Mutating a minibinder against an Mss4-like protein

The target is an Mss4-like protein from Microdochium.

Target sequence: MASTNQTQEQEAKKSSETYTGGCHCGYIKYSVVLSPPLYEREVNNCNCSVCVRLGYLLLYPEDKDLTWLNGSFERMSRYRFNTKNKDQLFCPKCGTSLAIDFRDCLRERLGKRFYGLSARTIDNVQIGKLNIRDSDGLTEEKPAVDTGGTWWDEEKQEMR

Starting binder: MRRRRRSAAQQAQRLLMRLFDAAYHSGDDDELLDKLDRALRRRARSNPEFARALARLLDRRRR

Structure prediction before any mutation:
Amino acid sequence: MASTNQTQEQEAKKSSETYTGGCHCGYIKYSVVLSPPLYEREVNNCNCSVCVRLGYLLLYPEDKDLTWLNGSFERMSRYRFNTKNKDQLFCPKCGTSLAIDFRDCLRERLGKRFYGLSARTIDNVQIGKLNIRDSDGLTEEKPAVDTGGTWWDEEKQEMR
Amino acid sequence: MRRRRRSAAQQAQRLLMRLFDAAYHSGDDDELLDKLDRALRRRARSNPEFARALARLLDRRRR
Repeated sequence: MASTNQTQEQEAKKSSETYTGGCHCGYIKYSVVLSPPLYEREVNNCNCSVCVRLGYLLLYPEDKDLTWLNGSFERMSRYRFNTKNKDQLFCPKCGTSLAIDFRDCLRERLGKRFYGLSARTIDNVQIGKLNIRDSDGLTEEKPAVDTGGTWWDEEKQEMR
Repeated sequence: MRRRRRSAAQQAQRLLMRLFDAAYHSGDDDELLDKLDRALRRRARSNPEFARALARLLDRRRR
């Protein structure tokens, strides 16, 4: 990057940015710090059955950089499937899918707790400006089995 | 075959994104997560630029 006083200072100040977001109805609200800023980073578009159905375009903020406002963390409903050790967080009032809470799943390996935050829920996001990266989680990551449509047991009338 | 090289920062982000994706889909299969974690650590040991990029992605604070 070429160095000028104003350009260097502005780019240093833009090494991170704070964004707000939430569900459509406003019951869930958050603030997130992204470094690098939203449009200067890759956003993950995974082809697995749950991400496709939810329309997830994922960012992976650390827990300390994502703040749930107005008690929003406790307000969200949680969907668990498969290993049930991660939470798919959504608004119970309007249905907006917000994030994956990885809980302790990655804490031992990375030393920190992370979320998979939907970029779609960032206020005023311009989807066309996102640097979207397609991920092939279905075929590259073995031996994971993508079993969309199989977690409700119709005979028992319960989740498996 | 001509192949465009990714920067160390791009490489770190892509490998880390694969780890998150695998973590979301994996059941009790820690072998895949271990494989990806070992790849991250191996690359960081052999490539200082990759190591710095990975550290920035995992820790937003300035260092």

Every structure and outcome here comes from computer prediction, and none from a laboratory measurement.

1. Problem: What's the likely effect of changing the binder's D to Y at position 29 and D to E at position 59? D29 has no steady contact; D59 forms salt bridges with the target's K64 and K112, near its E62. Solution: Likely a loss in binding, so the starting design stays. The mutant cannot be placed confidently on the target, which leaves the cause open.

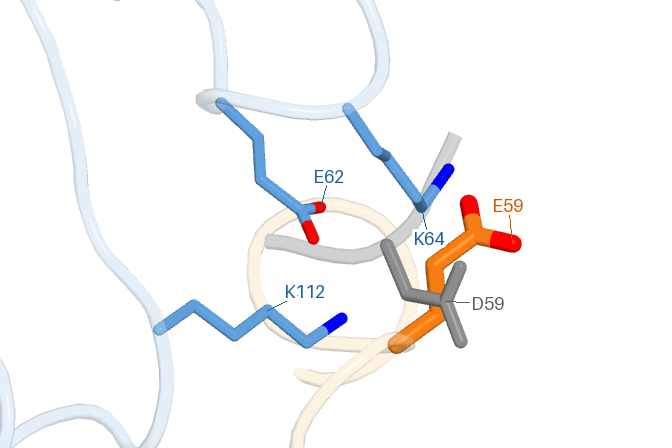
D to E at position 59, overlaid on the earlier pose near E62, K64 and K112, with the old side chain gray, the new one orange and target residues blue. Only one of the repeated predictions is pictured each time, with dashes for its possible hydrogen bonds; only those that persist from model to model count as bonds in the text.

2. Problem: Suppose R to A at position 14 and Y to H at position 24 are introduced. What happens to binding? R14 lies against the target's like-charged R133, and Y24 against its V50, C51, F81, K86, I100 and F102. Solution: It likely improves, making this the best design so far. H24 hydrogen-bonds to the target's Q88, while A14 hardly reaches R133. A new polar bond and less repulsion could both help.

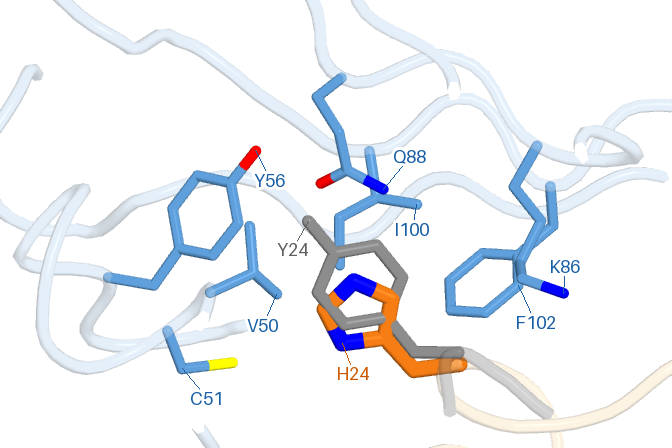
Y to H at position 24, with the target's K86, Q88, I100 and F102.

3. Problem: L33, on the binder's second helix, rests against the target's R109. Does L to R at position 33 reduce affinity? Solution: Yes, predicted affinity falls sharply, and the mutation is dropped. No reliable pose emerges, but putting one positive charge against another is a plausible cause.

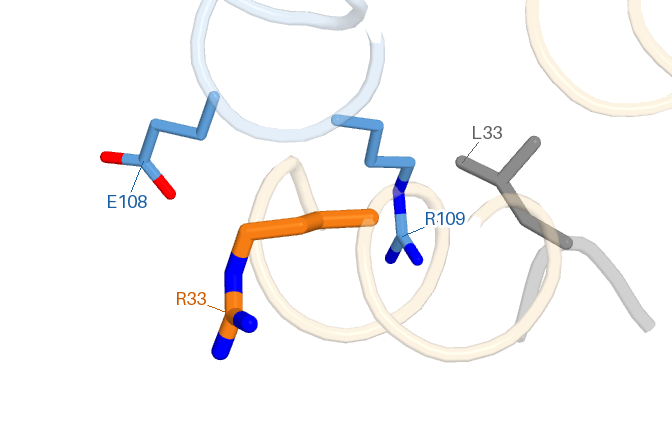
L to R at position 33, overlaid on the earlier pose near the target's E108 and R109.

4. Problem: What's the likely effect of F to R at position 20 and R to K at position 61? F20, on the first helix, nestles among the target's Y60, L106, L110 and F114; R61 sits near its like-charged K112. Solution: Likely a large loss, and neither is kept. The pose is uncertain, though a charge in that hydrophobic patch seems more disruptive than swapping two basic residues.

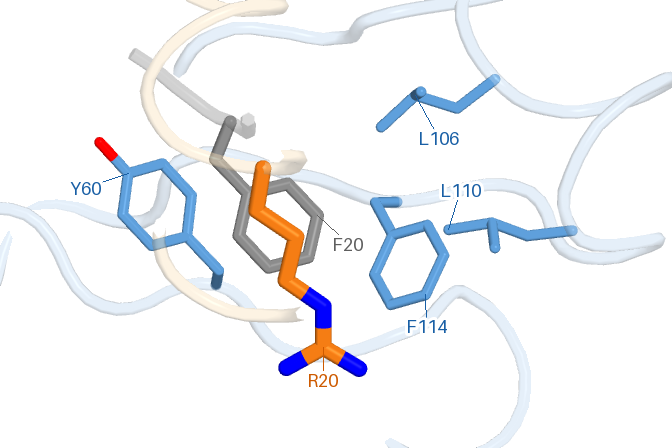
F to R at position 20, with the target's Y60, L106, L110 and F114.

5. Problem: Suppose we introduce L to F at position 33 and R to Y at position 56. How does binding respond? L33 touches the target's R109, while R56 has no steady partner. Solution: Probably little change, so the best design so far stands. F33 meets the target's L106 and R109, and Y56 reaches its K14 and S35. Contacts lost by the binder's S26 and D37 may offset these gains.

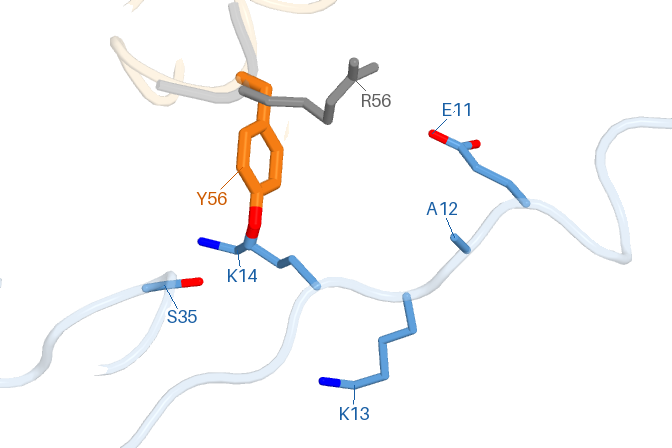
R to Y at position 56, with the target's K14 and S35.

6. Problem: Do A to E at position 22 and D to N at position 34 reduce affinity? A22 has no steady contact, and D34 forms a salt bridge with the target's R109. Solution: Yes, the prediction is weaker, and both are discarded. The pose shifts, N34 keeps only a hydrogen bond to R109, and E22 approaches the target's negative E141. Either change in charge could hurt.

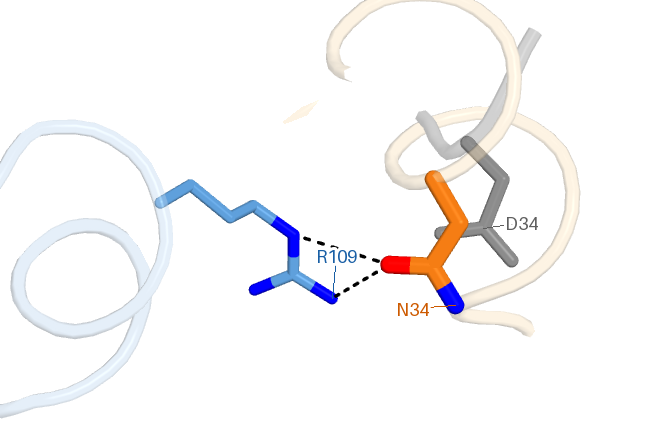
D to N at position 34, with the target's R109.

7. Problem: What's the likely effect of L to R at position 32 and L to I at position 58? L32 touches the target's E140; L58 touches its F114 and makes a backbone hydrogen bond with its K112. Solution: Likely a gain, and both carry forward. R32 forms a salt bridge with E140, while I58 keeps only the F114 contact. Charge pairing is an appealing explanation, though neither mutation is tested alone.

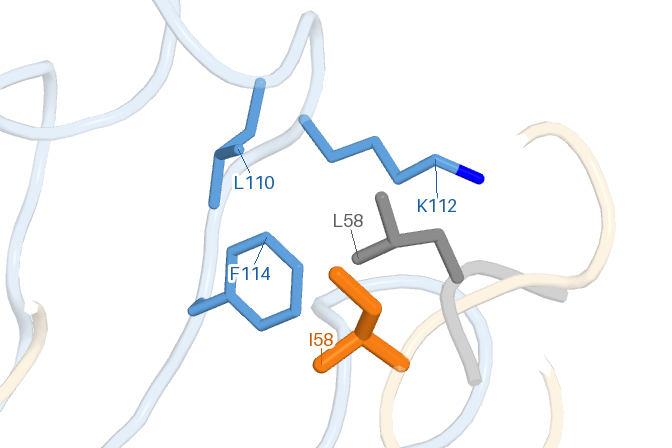
L to I at position 58, with the target's L110, K112 and F114.

8. Problem: Suppose the binder gets F to L at position 20 and D to E at position 30. What happens to binding? F20 now contacts the target's Y60, F102, L106 and F114, and D30 grazes its R109. Solution: It probably weakens greatly, so neither stays. E30 gains a salt bridge with R109, but the pose shifts and L20 misses L106. Leucine may fill the patch less well than phenylalanine.

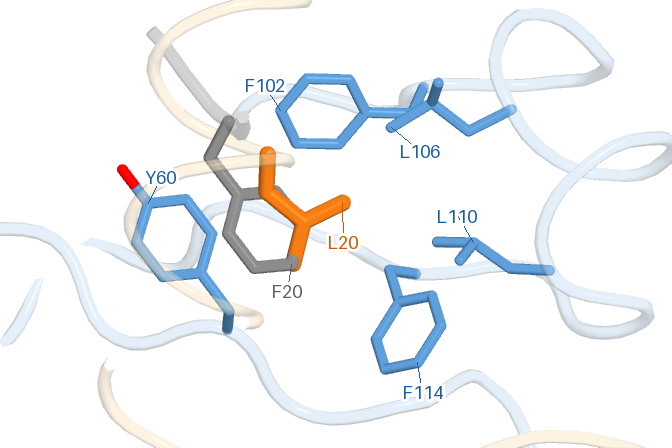
F to L at position 20, with the target's Y60, F102, L106 and F114.

9. Problem: D21, on the first helix, hydrogen-bonds to the target's N44 and touches its G137. Does D to N at position 21 reduce affinity? Solution: No, it raises predicted affinity, giving a new best design so far. N21 keeps both contacts and adds a hydrogen bond to the target's S135. The likely advantage is an amide that can donate as well as accept hydrogen bonds, at nearly the same size.

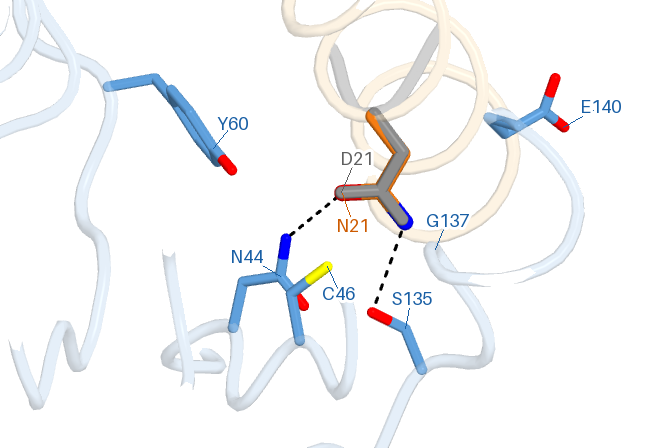
D to N at position 21, with the target's N44, S135 and G137.

10. Problem: What's the likely effect of H to L at position 25 and R to E at position 56? H25 lies against the target's C48, F81, E140 and E141, with a backbone bond to its N82; R56 brushes its S35. Solution: Likely a loss, and the pair is set aside. L25 loses both glutamates, while E56 still only brushes S35. Histidine may better suit this partly polar spot.

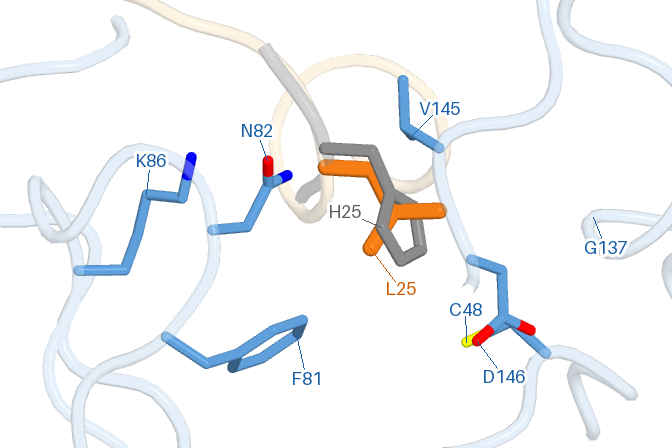
H to L at position 25, with the target's C48, F81 and N82.

11. Problem: Suppose N to S at position 21 and R to H at position 60 are introduced. How does binding fare? N21 bonds to the target's N44 and S135 and touches its G137; R60 has no steady partner. Solution: It probably weakens a great deal, and both are rejected. H60 gains a hydrogen bond to the target's D65, but S21 keeps only N44. Serine may be too short to span the site.

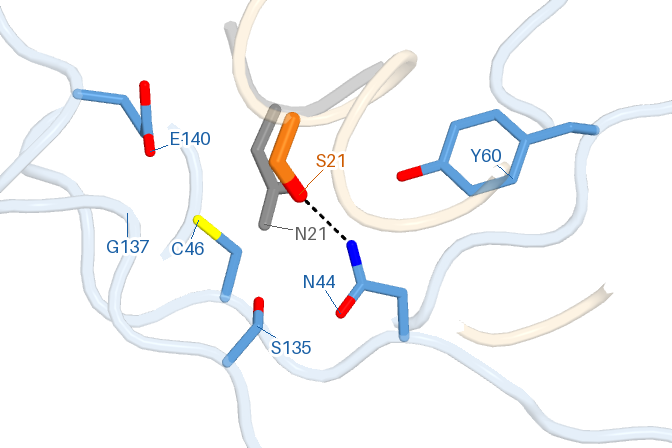
N to S at position 21, with the target's N44, S135 and G137.

12. Problem: Do Q to R at position 13 and F to W at position 20 reduce affinity? Q13 hydrogen-bonds to the backbone of the target's E42, and F20 occupies the hydrophobic patch. Solution: Yes, predicted affinity drops steeply, so neither is retained. R13 finds no steady contact, and W20 loses the target's F102 and L106. The patch may favor phenylalanine's shape over extra bulk, though both mutations could contribute.

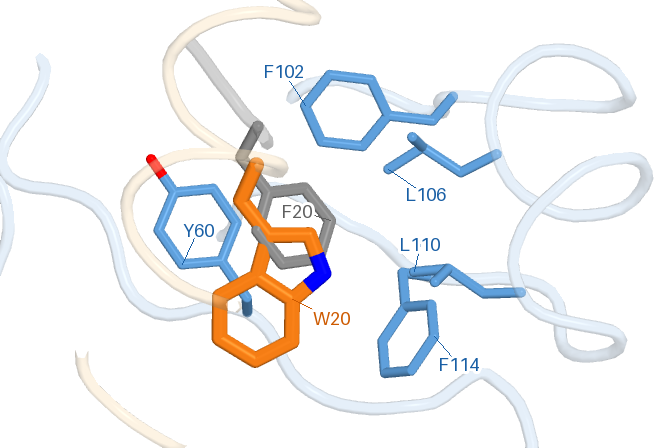
F to W at position 20, with the target's Y60, F102, L106 and F114.

13. Problem: What's the likely effect of M to F at position 17 and A to L at position 55? M17 lies across the target's E42, V43, N44 and R133; A55 has no steady contact. Solution: Likely no real change, and the best design so far remains. F17 keeps those neighbors and adds the target's Y60, while L55 stays unengaged. The binder's Q13 and D59 lose hydrogen bonds, perhaps cancelling any benefit.

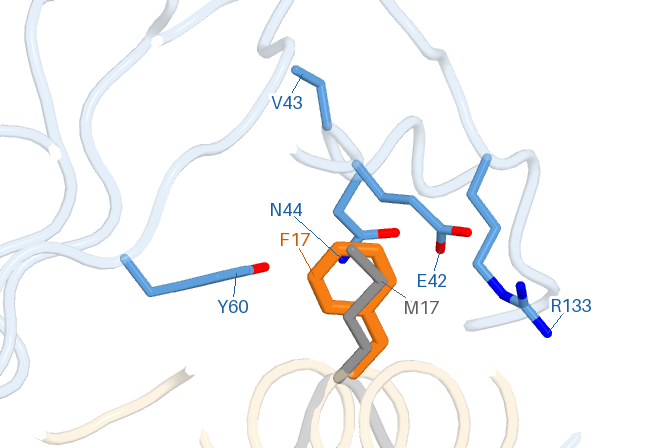
M to F at position 17, with the target's E42, V43, N44, Y60 and R133.

14. Problem: Suppose we make L to Q at position 19 and R to W at position 60. What becomes of binding? L19 leans on the target's L106 and L110, while R60 lacks a steady partner. Solution: It likely weakens sharply, and both are dropped. Q19 hardly meets either leucine, and W60 only skims L110. A polar amide is probably a poor partner for this greasy surface.

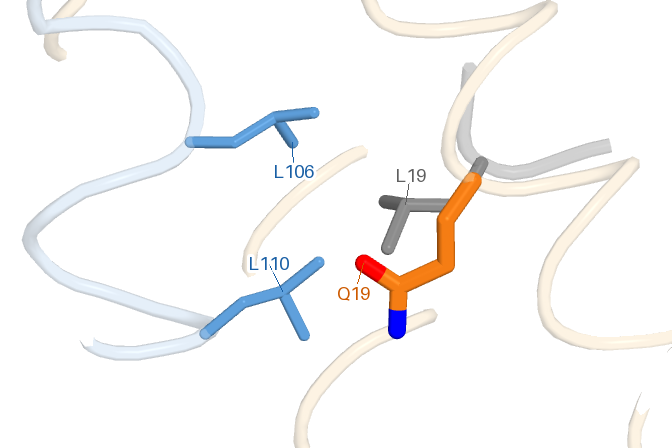
L to Q at position 19, with the target's L106 and L110.

15. Problem: D30, in a binder loop, now forms a salt bridge with the target's K142. Does D to W at position 30 reduce affinity? Solution: Yes, the predicted loss is large, so aspartate stays. W30 lies against the target's R109 instead, and the binder's nearby H25 and S26 lose contacts. The bulky ring probably unsettles the loop as well as removing the charge pair.

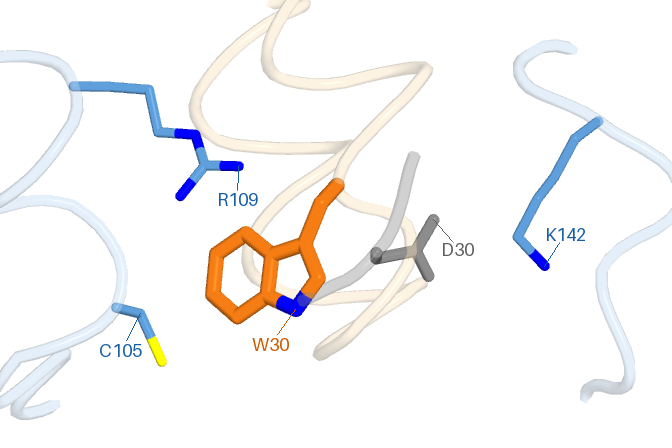
D to W at position 30, with the target's C105, R109 and K142.

16. Problem: What's the likely effect of R to E at position 56 and D to G at position 59? R56 grazes the target's S35, and D59 makes a backbone hydrogen bond with its E62. Solution: Likely a gain, and both are kept. E56 hydrogen-bonds to S35 and touches the target's P36, while the binder's I58 and R60 gain backbone bonds with the target's K112. G59 makes little contact, but its flexibility may let the tail settle, since E56 gains no such grip in mutant 10.

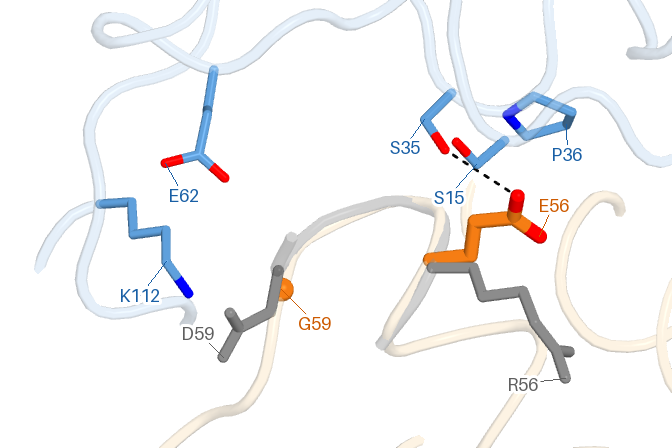
R to E at position 56 and D to G at position 59, with the target's S35, P36, E62 and K112.

17. Problem: Suppose I to H at position 58 and R to Y at position 60 are introduced. What happens to binding? Both old residues make backbone bonds with the target's K112, and I58 also touches its F114. Solution: It probably weakens greatly, and neither carries forward. H58 moves to the target's S35 and D65, Y60 meets its L110, and the binder's E56 loses its bond to S35. The tail seems to lose its anchoring.

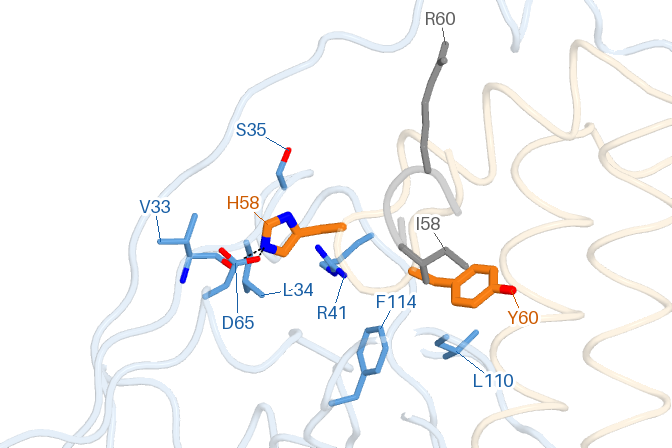
I to H at position 58 and R to Y at position 60, with the old binder overlaid on the new pose near the target's S35, D65, L110 and F114.

18. Problem: Do Q to L at position 13 and N to R at position 21 reduce affinity? Q13 bonds to the backbone of the target's E42, and N21 to its N44 and S135. Solution: Yes, predicted affinity falls a long way, and both are discarded. L13 has no steady contact, while R21 loses its hydrogen bonds and approaches the target's positive R133. Lost bonds and repulsion probably both matter.

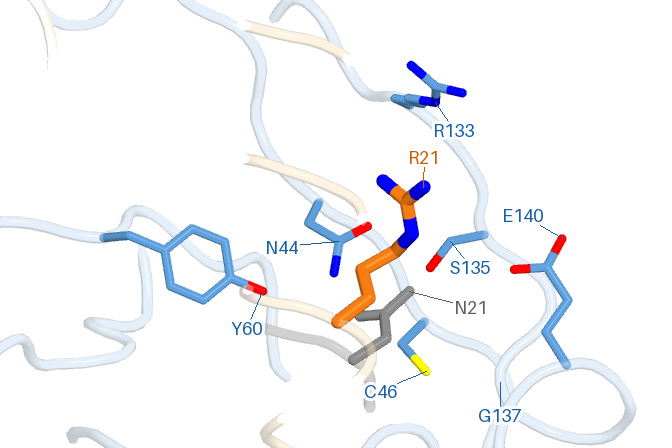
N to R at position 21, with the target's N44, R133 and S135.

The best design overall is mutant 16, which also carries the mutations from mutants 2, 7 and 9. It is predicted to bind far better than the starting design, with a confidently modelled interface.

Final binder: MRRRRRSAAQQAQALLMRLFNAAHHSGDDDERLDKLDRALRRRARSNPEFARALAELIGRRRR

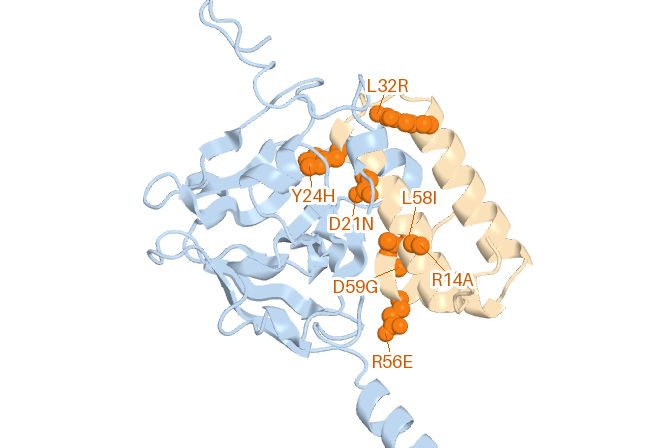
The final complex, with the target pale blue, the binder pale orange and side chains that differ from the start as orange spheres.

What does this target want? The predictions favor a first helix with hydrophobic L19 against the target's L106 and L110, and F20 among its Y60, F102, L106 and F114. Polar side chains flank them: Q13 for the target's E42 backbone, N21 for its N44 and S135, H24 for its Q88, and H25 near its E140 and E141. Position 17 appears to accept methionine or phenylalanine.

Further along, the predictions favor complementary charges, pairing the binder's D30, R32 and D34 with the target's K142, E140 and R109, respectively. They also favor a hydrophobic residue at 33 and a tail with E56, I58 and G59.

They argue against positive charge at 33, bulk at 30, and smaller, larger or charged replacements for F20 or N21. Only the changes to N21, R33 and W30 are tested alone, so the other preferences are less certain.